A minibinder against an HPt domain-containing protein

A tyrosine, flanked by leucines and basic side chains, marked the helical site on the target, an HPt domain-containing protein from Erysipelotrichales. Its partner was a 65-residue minibinder.

Target sequence: MMNVKECYEMFGGNYEEIMRLLMTEARVIKYLLKFRKDTCMQELTKALKEERYEDAFRYAHTLKGVSTNLMMERLVVSSCELTEALRHNETDVEDLYNNVKEDYDLIIEAIRCLEEE

Starting binder sequence: PPSTRDQLREAAARLAAKIEALGPDSPDATVLRWAREETLDIIASDATEEQLENVLEFARGVLNN

Modelled complex:
Amino acid sequence: MMNVKECYEMFGGNYEEIMRLLMTEARVIKYLLKFRKDTCMQELTKALKEERYEDAFRYAHTLKGVSTNLMMERLVVSSCELTEALRHNETDVEDLYNNVKEDYDLIIEAIRCLEEE
Amino acid sequence: PPSTRDQLREAAARLAAKIEALGPDSPDATVLRWAREETLDIIASDATEEQLENVLEFARGVLNN
Repeated sequence: MMNVKECYEMFGGNYEEIMRLLMTEARVIKYLLKFRKDTCMQELTKALKEERYEDAFRYAHTLKGVSTNLMMERLVVSSCELTEALRHNETDVEDLYNNVKEDYDLIIEAIRCLEEE
Repeated sequence: PPSTRDQLREAAARLAAKIEALGPDSPDATVLRWAREETLDIIASDATEEQLENVLEFARGVLNN
């Protein structure tokens, strides 16, 4: 079973900062579970496949905002790069998307290991 | 002196103001919205003084971040 600190280390987050902000591991777990249930990443993937780039920008920007608030520093960087590319109407973003997906998948796997019930 | 519930009401108002300043739908306001929700829920509950103080400290930490 993985603890919250190991979870943050696995996905490249800032454990000390999230604990300073949220105060308890129980609250951190609560909001990590909300992140996992959110559909933003799925909608980003769908928007890019359907070439809906304005929607993709909004979903990438949402992912950047949520990851920033949860101190998910790797995902903050990758989602920021994708957000800025889409803001500037770049459509050849497959590598940037793959970076976001990699960072996101690490978070989902870490949450799965934390939640082993 | 203001009660813990009065202080929580003030914190909720400050959270709402920050959310509005960012834009109510802004993804940057996600943790602010979660803190406001928790604050309003505990005000409406029969929580102990200790539980109220825990949420107040959390809300203030979010406001100061």

All structures here were predicted, and the outcomes were computed from them rather than measured. At the start, the binder's second helix lay across that tyrosine, Y31, while its third helix met target L22, M23 and R27. Each trial altered the template, meaning the best design up to that point.

1. Under T30V and V31F, the predicted interface became much stronger. Both lay in the binder's second helix. Position 30 still rested on target V66, but where valine at 31 had met only target N69, phenylalanine also reached L21, L22, Y31 and L70. Binder W34 traded target L70 for F35 and V66, and binder E37 gained a salt bridge to target K34. The new ring plausibly filled a hydrophobic hollow, although neither substitution was tested alone. The variant became the template.

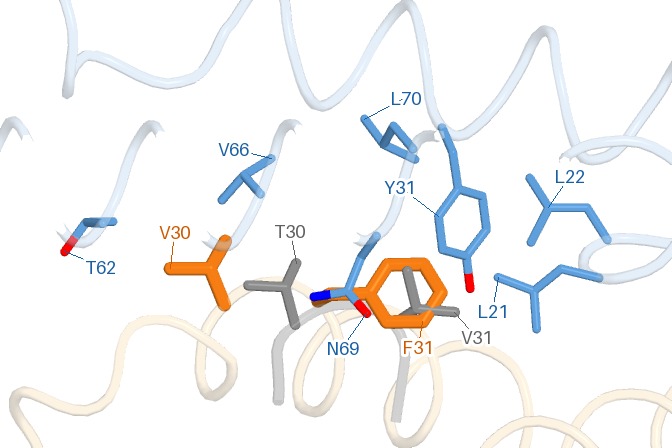
V31F and T30V, with old side chains in gray and new ones in orange, beside target L21, L22, Y31, V66, N69 and L70 in blue. Only one of the repeated predictions is pictured each time, with dashes for its possible hydrogen bonds; the discussion ignores those that don't recur across predictions.

2. Predicted affinity after P27K and D28I stood far below that of the template. Binder P27, in the loop before the second helix, had rested against target H61 and T62, while D28 grazed target G65 and N69. The variant could not be placed reliably; losing the rigid proline or the polar aspartate may have unsettled the start of the helix.

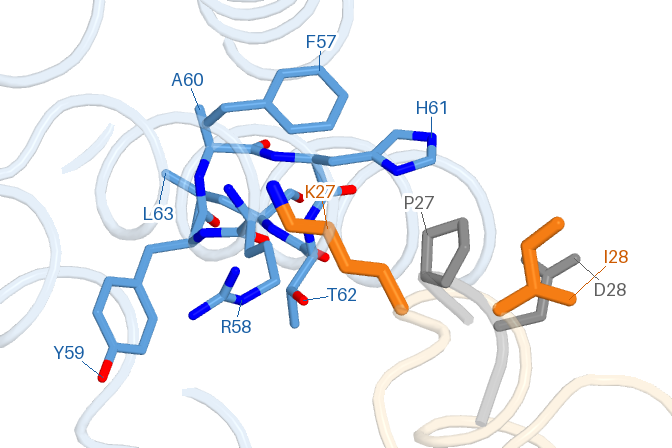
P27K and D28I, overlaid on the template's pose, near target R58, H61 and T62.

3. With E38A and E57S, the binder was predicted to engage the target far less readily. Binder E38 had formed a salt bridge with target R27 and a hydrogen bond with Y31; alanine kept only the tyrosine, through packing and a backbone hydrogen bond. In the third helix, serine lost the contact E57 had made with target M23. The binder took a different pose, perhaps for want of these anchors.

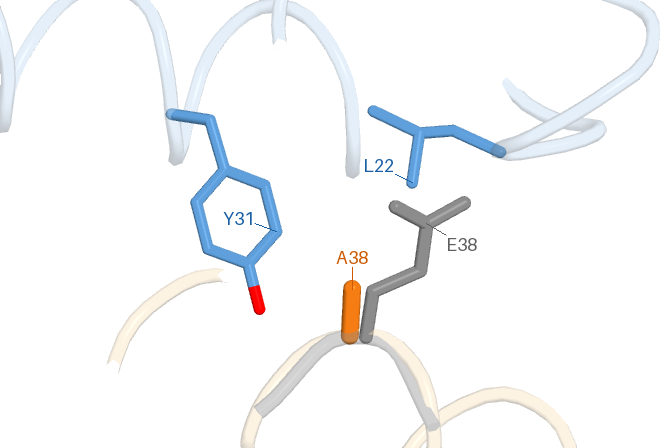
E38A, with the old binder overlaid on the new pose, beside target L22 and Y31.

4. With F31Y, W34Q and A35F, expected affinity decreased sharply. Binder F31 and W34 had covered the nonpolar surface around target Y31, to which A35 made a backbone hydrogen bond. No dependable pose emerged. Added polarity at 31 and 34, or crowding at 35, could each have been responsible.

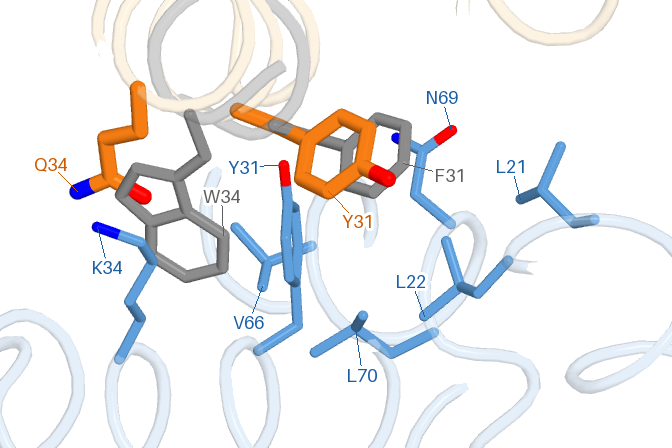
F31Y and W34Q, overlaid on the template's pose, among target L21, L22, Y31, K34 and V66.

5. The complex bearing W34K and E38P was predicted to be much looser than the template's. Binder W34 had lain against target Y31, K34, F35 and V66, and E38 had paired with target R27. The new arrangement was uncertain, but lysine would bring positive charge to an already basic patch, while proline would remove an acid and might distort the helix.

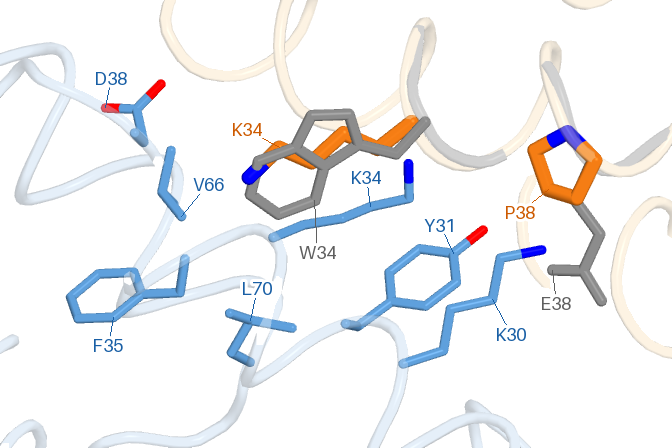
W34K and E38P, overlaid on the template's pose, near target K30, Y31, K34 and F35.

6. Under P27T and W34V, the modelled interface became much weaker. Valine kept target Y31 and K34 but lacked the tryptophan's reach to F35 and V66. The binder sat differently, with position 27 leaving target H61 and T62 to skim D38 and T39. Both ends of this stretch seemed to have lost support.

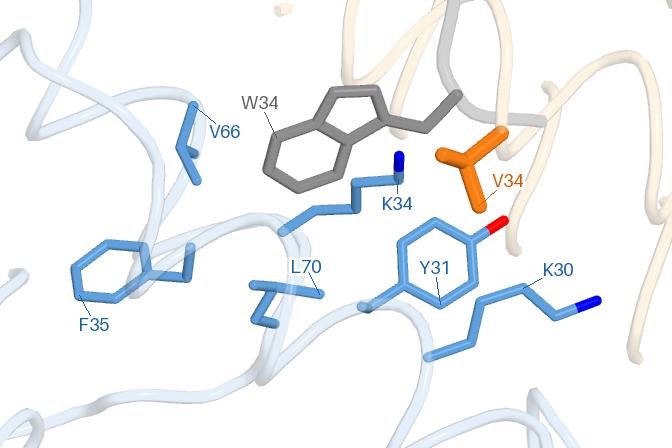
W34V beside target Y31, K34, F35 and V66.

7. Computed affinity after V30S and R33K stood well below the template's. Binder V30 had leaned on target V66, whereas R33 had no consistent partner on the target. The variant's position remained unresolved. A small polar serine would be a poor match for valine, though an indirect cost of replacing the arginine could not be excluded.

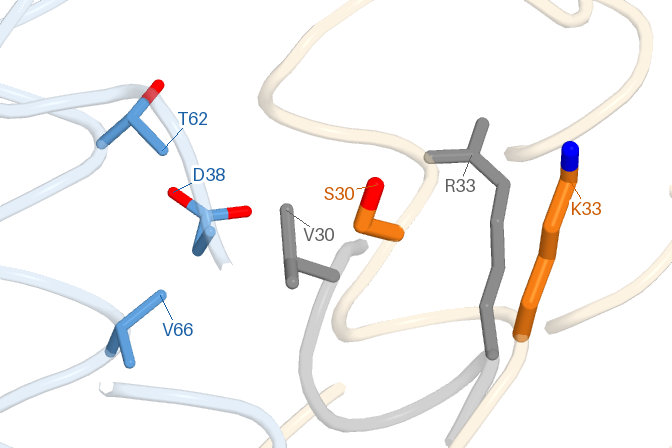
V30S and R33K near target D38, T62 and V66.

8. Carrying F31Y, W34F and N54E, the binder was predicted to bind much less readily. Its new tyrosine donated a hydrogen bond to the backbone of target N69 but lost target Y31 and L70, and the smaller ring at 34 lost target F35 and V66. In the third helix, position 54 exchanged a hydrogen bond to target R27 for a salt bridge. The new polar contacts apparently did not repay the lost packing.

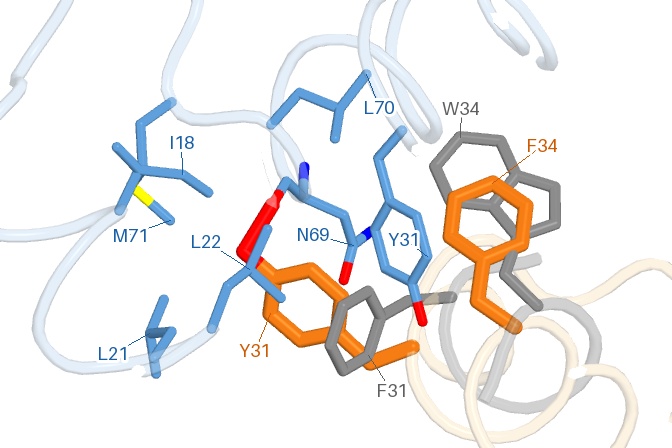
F31Y and W34F, with the old binder overlaid on the new pose, among target L21, L22, Y31, N69 and L70.

9. With F31L, F58V and N65W, predicted affinity fell steeply. Binder F31 and F58 had both touched target L22 and Y31, from neighbouring helices, while the terminal N65 only brushed target L21. No trustworthy pose was found. Shrinking both rings probably left the hydrophobic patch underfilled; the tryptophan's part was unclear.

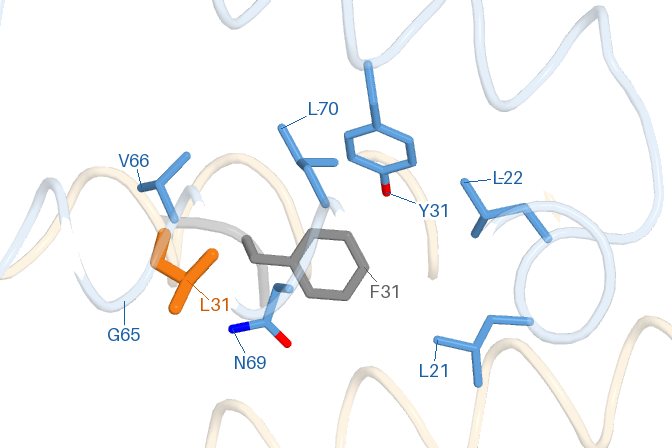
F31L among target L21, L22, Y31, N69 and L70.

10. The complex bearing P27V and E37I was expected to be far looser than the template's. Valine replaced the proline that met target H61 and T62, and isoleucine removed the charge that paired with target K34. The binder could not be positioned with confidence, so a more mobile loop and a lost salt bridge remained only possible causes.

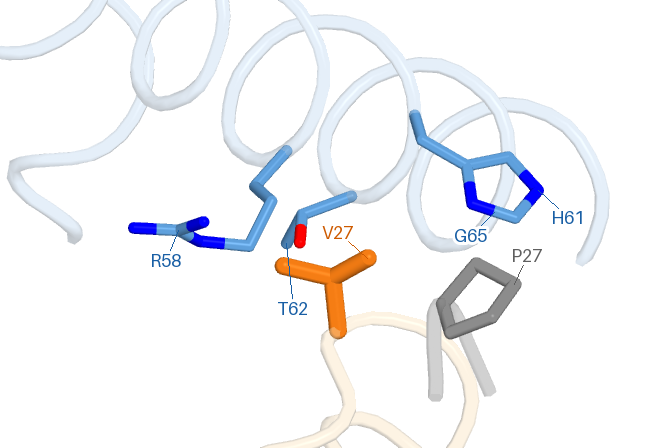
P27V, overlaid on the template's pose, near target H61, T62 and G65.

11. Under V30T and F31L, the computed interface weakened greatly. The restored threonine only grazed target V66 and N69. Leucine retained target L21 and N69 but lost L22, Y31 and L70, and binder W34 slipped from target F35 and V66 back to L70. This resembled the starting interface and suggested that position 31 needed size and shape as well as hydrophobicity, though the threonine may have shared the cost.

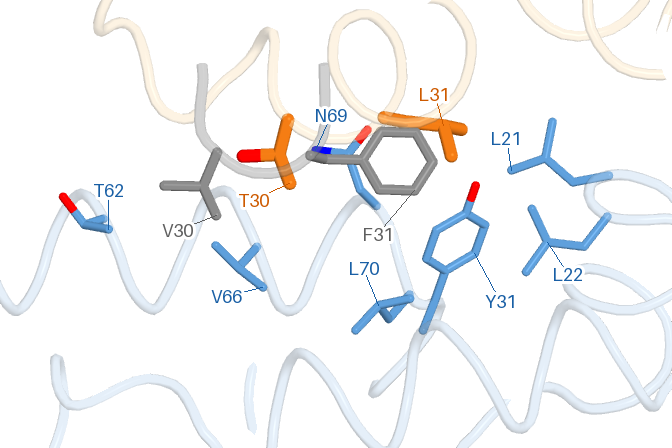
F31L and V30T beside target L21, L22, Y31, V66, N69 and L70.

12. Predicted affinity after D25K, F31L and E38Y stood far below the template's. Binder D25, in the loop, had lightly touched target R58, and E38 had paired with target R27. With no reliable pose, the explanation was tentative: acids facing arginines were removed, one becoming a base, just as the ring at 31 was lost.

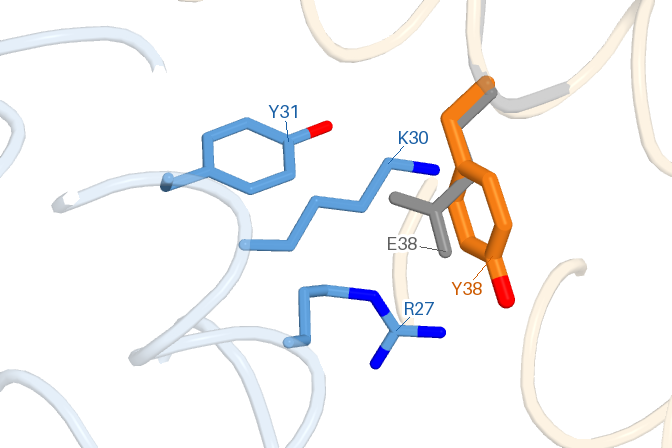
E38Y, overlaid on the template's pose, beside target R27, K30 and Y31.

13. Given W34Y, N54F and V62I, the binder was expected to bind far less readily. Binder W34 had spanned target Y31, K34, F35 and V66, N54 had made a hydrogen bond to target R27, and V62 had just reached target L21. The variant's placement was doubtful. Tyrosine may have been too narrow to replace tryptophan, and phenylalanine could not keep the asparagine's hydrogen bond.

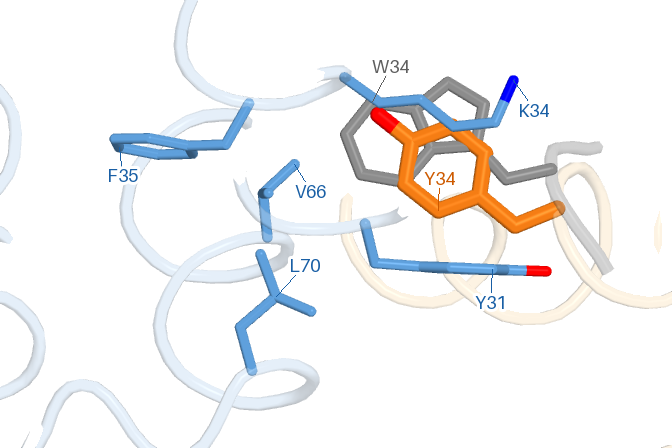
W34Y, overlaid on the template's pose, among target Y31, K34, F35 and V66.

14. With P27S, E37D and F58W, modelled affinity decreased markedly. Serine only skimmed target Y59 and T62, and the shorter aspartate lost the salt bridge to target K34. In a shifted pose, binder W58 left target R27 and reached L21 and the backbone of N69, while binder F31 lost target L21 and L22, and V30 lost target V66. The larger ring may have competed with F31 for the same hollow.

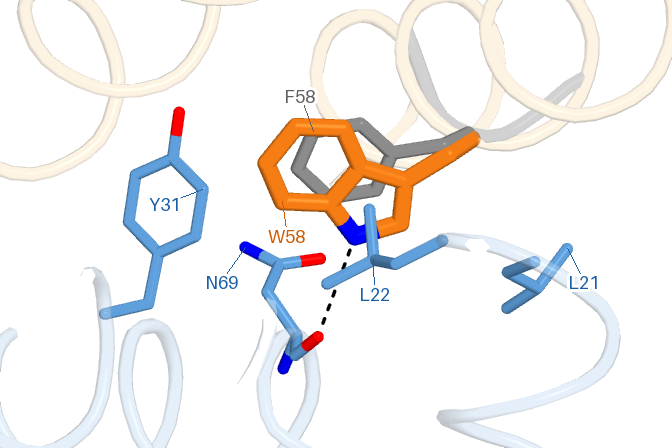
F58W, with the old binder overlaid on the new pose, among target L21, L22, Y31 and N69.

15. The complex bearing L22V, E49Q and N54E was predicted to be tighter than the template's. Binder positions 22 and 49, in the first and third helices, had no lasting target contact before or after. Glutamate at 54 replaced a hydrogen bond to target R27 with a salt bridge and also lay against target M23. Charge pairing was the most direct explanation, but it was not isolated, and N54E had not offset the aromatic substitutions of trial 8. This variant became the template.

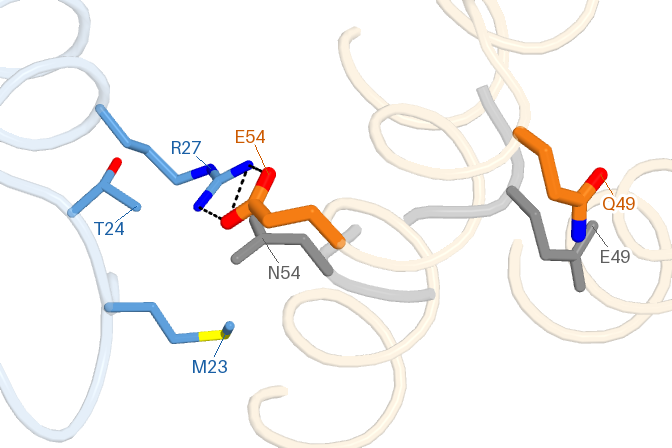
N54E and E49Q with target M23, T24 and R27.

16. Under W34Y and E54M, the predicted interface became far weaker. Methionine could not maintain the salt bridge to target R27, and tyrosine offered less surface to the patch around target F35 and V66. As in trial 13, which also included W34Y, no credible pose resulted, and the two effects could not be separated.

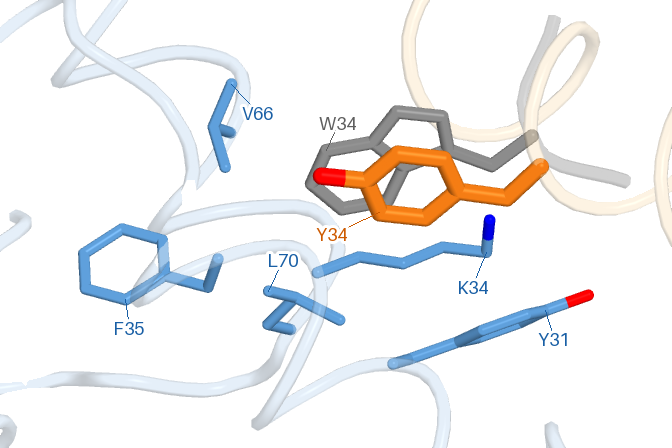
W34Y beside target Y31, K34, F35, V66 and L70.

17. Computed affinity after E54Q and F58Y stood far below that of the template. Glutamine reduced the salt bridge with target R27 to a hydrogen bond. Binder Y58 kept the phenylalanine's partners, adding target M23 and a hydrogen bond to target Y31. Meanwhile, binder W34 lost its backbone hydrogen bond to that tyrosine and its hold on target F35 and V66. Both the missing charge and a competing hydroxyl may have mattered.

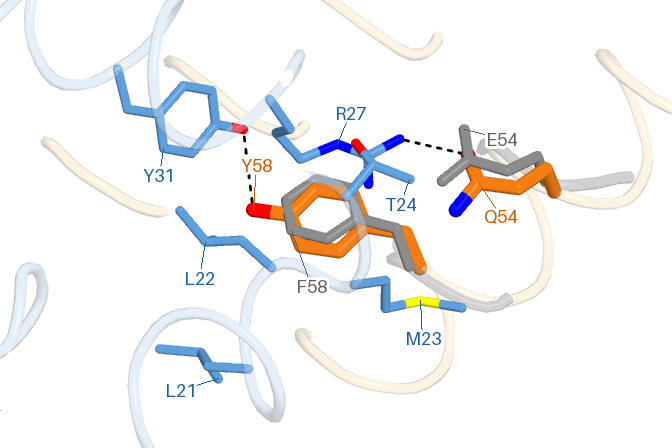
F58Y and E54Q near target L22, M23, R27 and Y31.

18. Carrying P27L and A35N, the binder was predicted to bind much less readily. Binder P27 had rested on target H61, and the backbone of A35 had formed a hydrogen bond with target Y31. The new contacts could not be established. Leucine may have loosened the loop, and asparagine, larger than alanine and less suited to a helix, may have disturbed the close approach to the tyrosine.

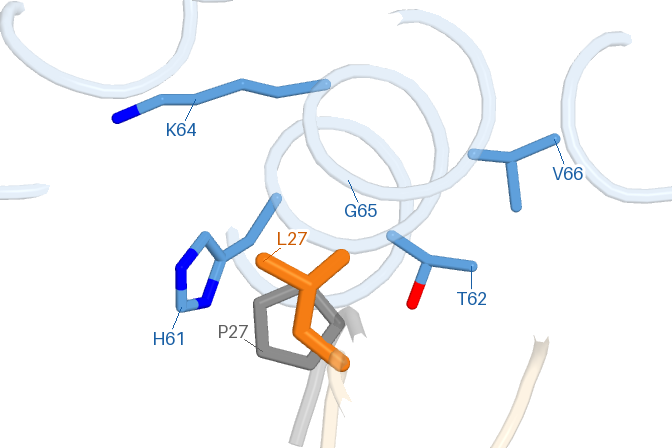
P27L near target H61, T62, G65 and V66.

The best design overall came from trial 15. It carried L22V, T30V, V31F, E49Q and N54E, and its predicted binding was far better than at the start, with a confidently modelled interface.

Final binder sequence: PPSTRDQLREAAARLAAKIEAVGPDSPDAVFLRWAREETLDIIASDATQEQLEEVLEFARGVLNN

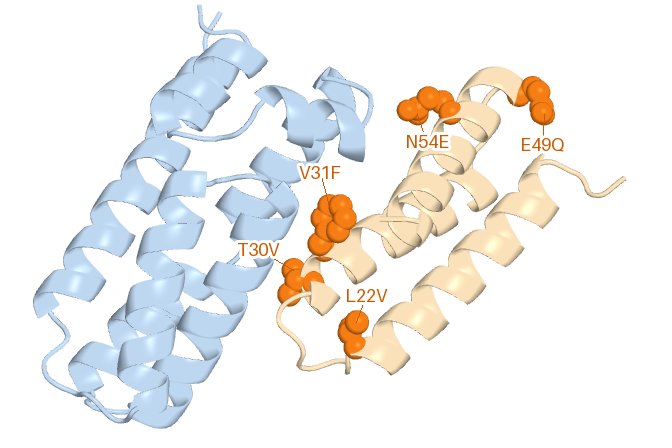
The whole final complex, with the target in pale blue, the binder in pale orange and the side chains that differ from the start as orange spheres.

The predictions favored an aromatic core around target Y31: binder F31 against target L21, L22 and L70, binder W34 reaching target F35 and V66, and binder F58 against target L22 and R27. Beside these, the favored binder had a small nonpolar V30, a compact A35 and a rigid P27. Acids lined the rim, with binder E37 facing target K34 and binder E38 and E54 facing target R27. Because substitutions always came in groups, each of these preferences remained an inference.

The predictions disfavored variants that shrank the aromatic side chains, added hydroxyls to them or enlarged F58, even where new hydrogen bonds appeared. They likewise argued against making position 30 polar, enlarging A35, replacing the loop proline, or shortening or neutralizing the glutamates that met the target's basic residues.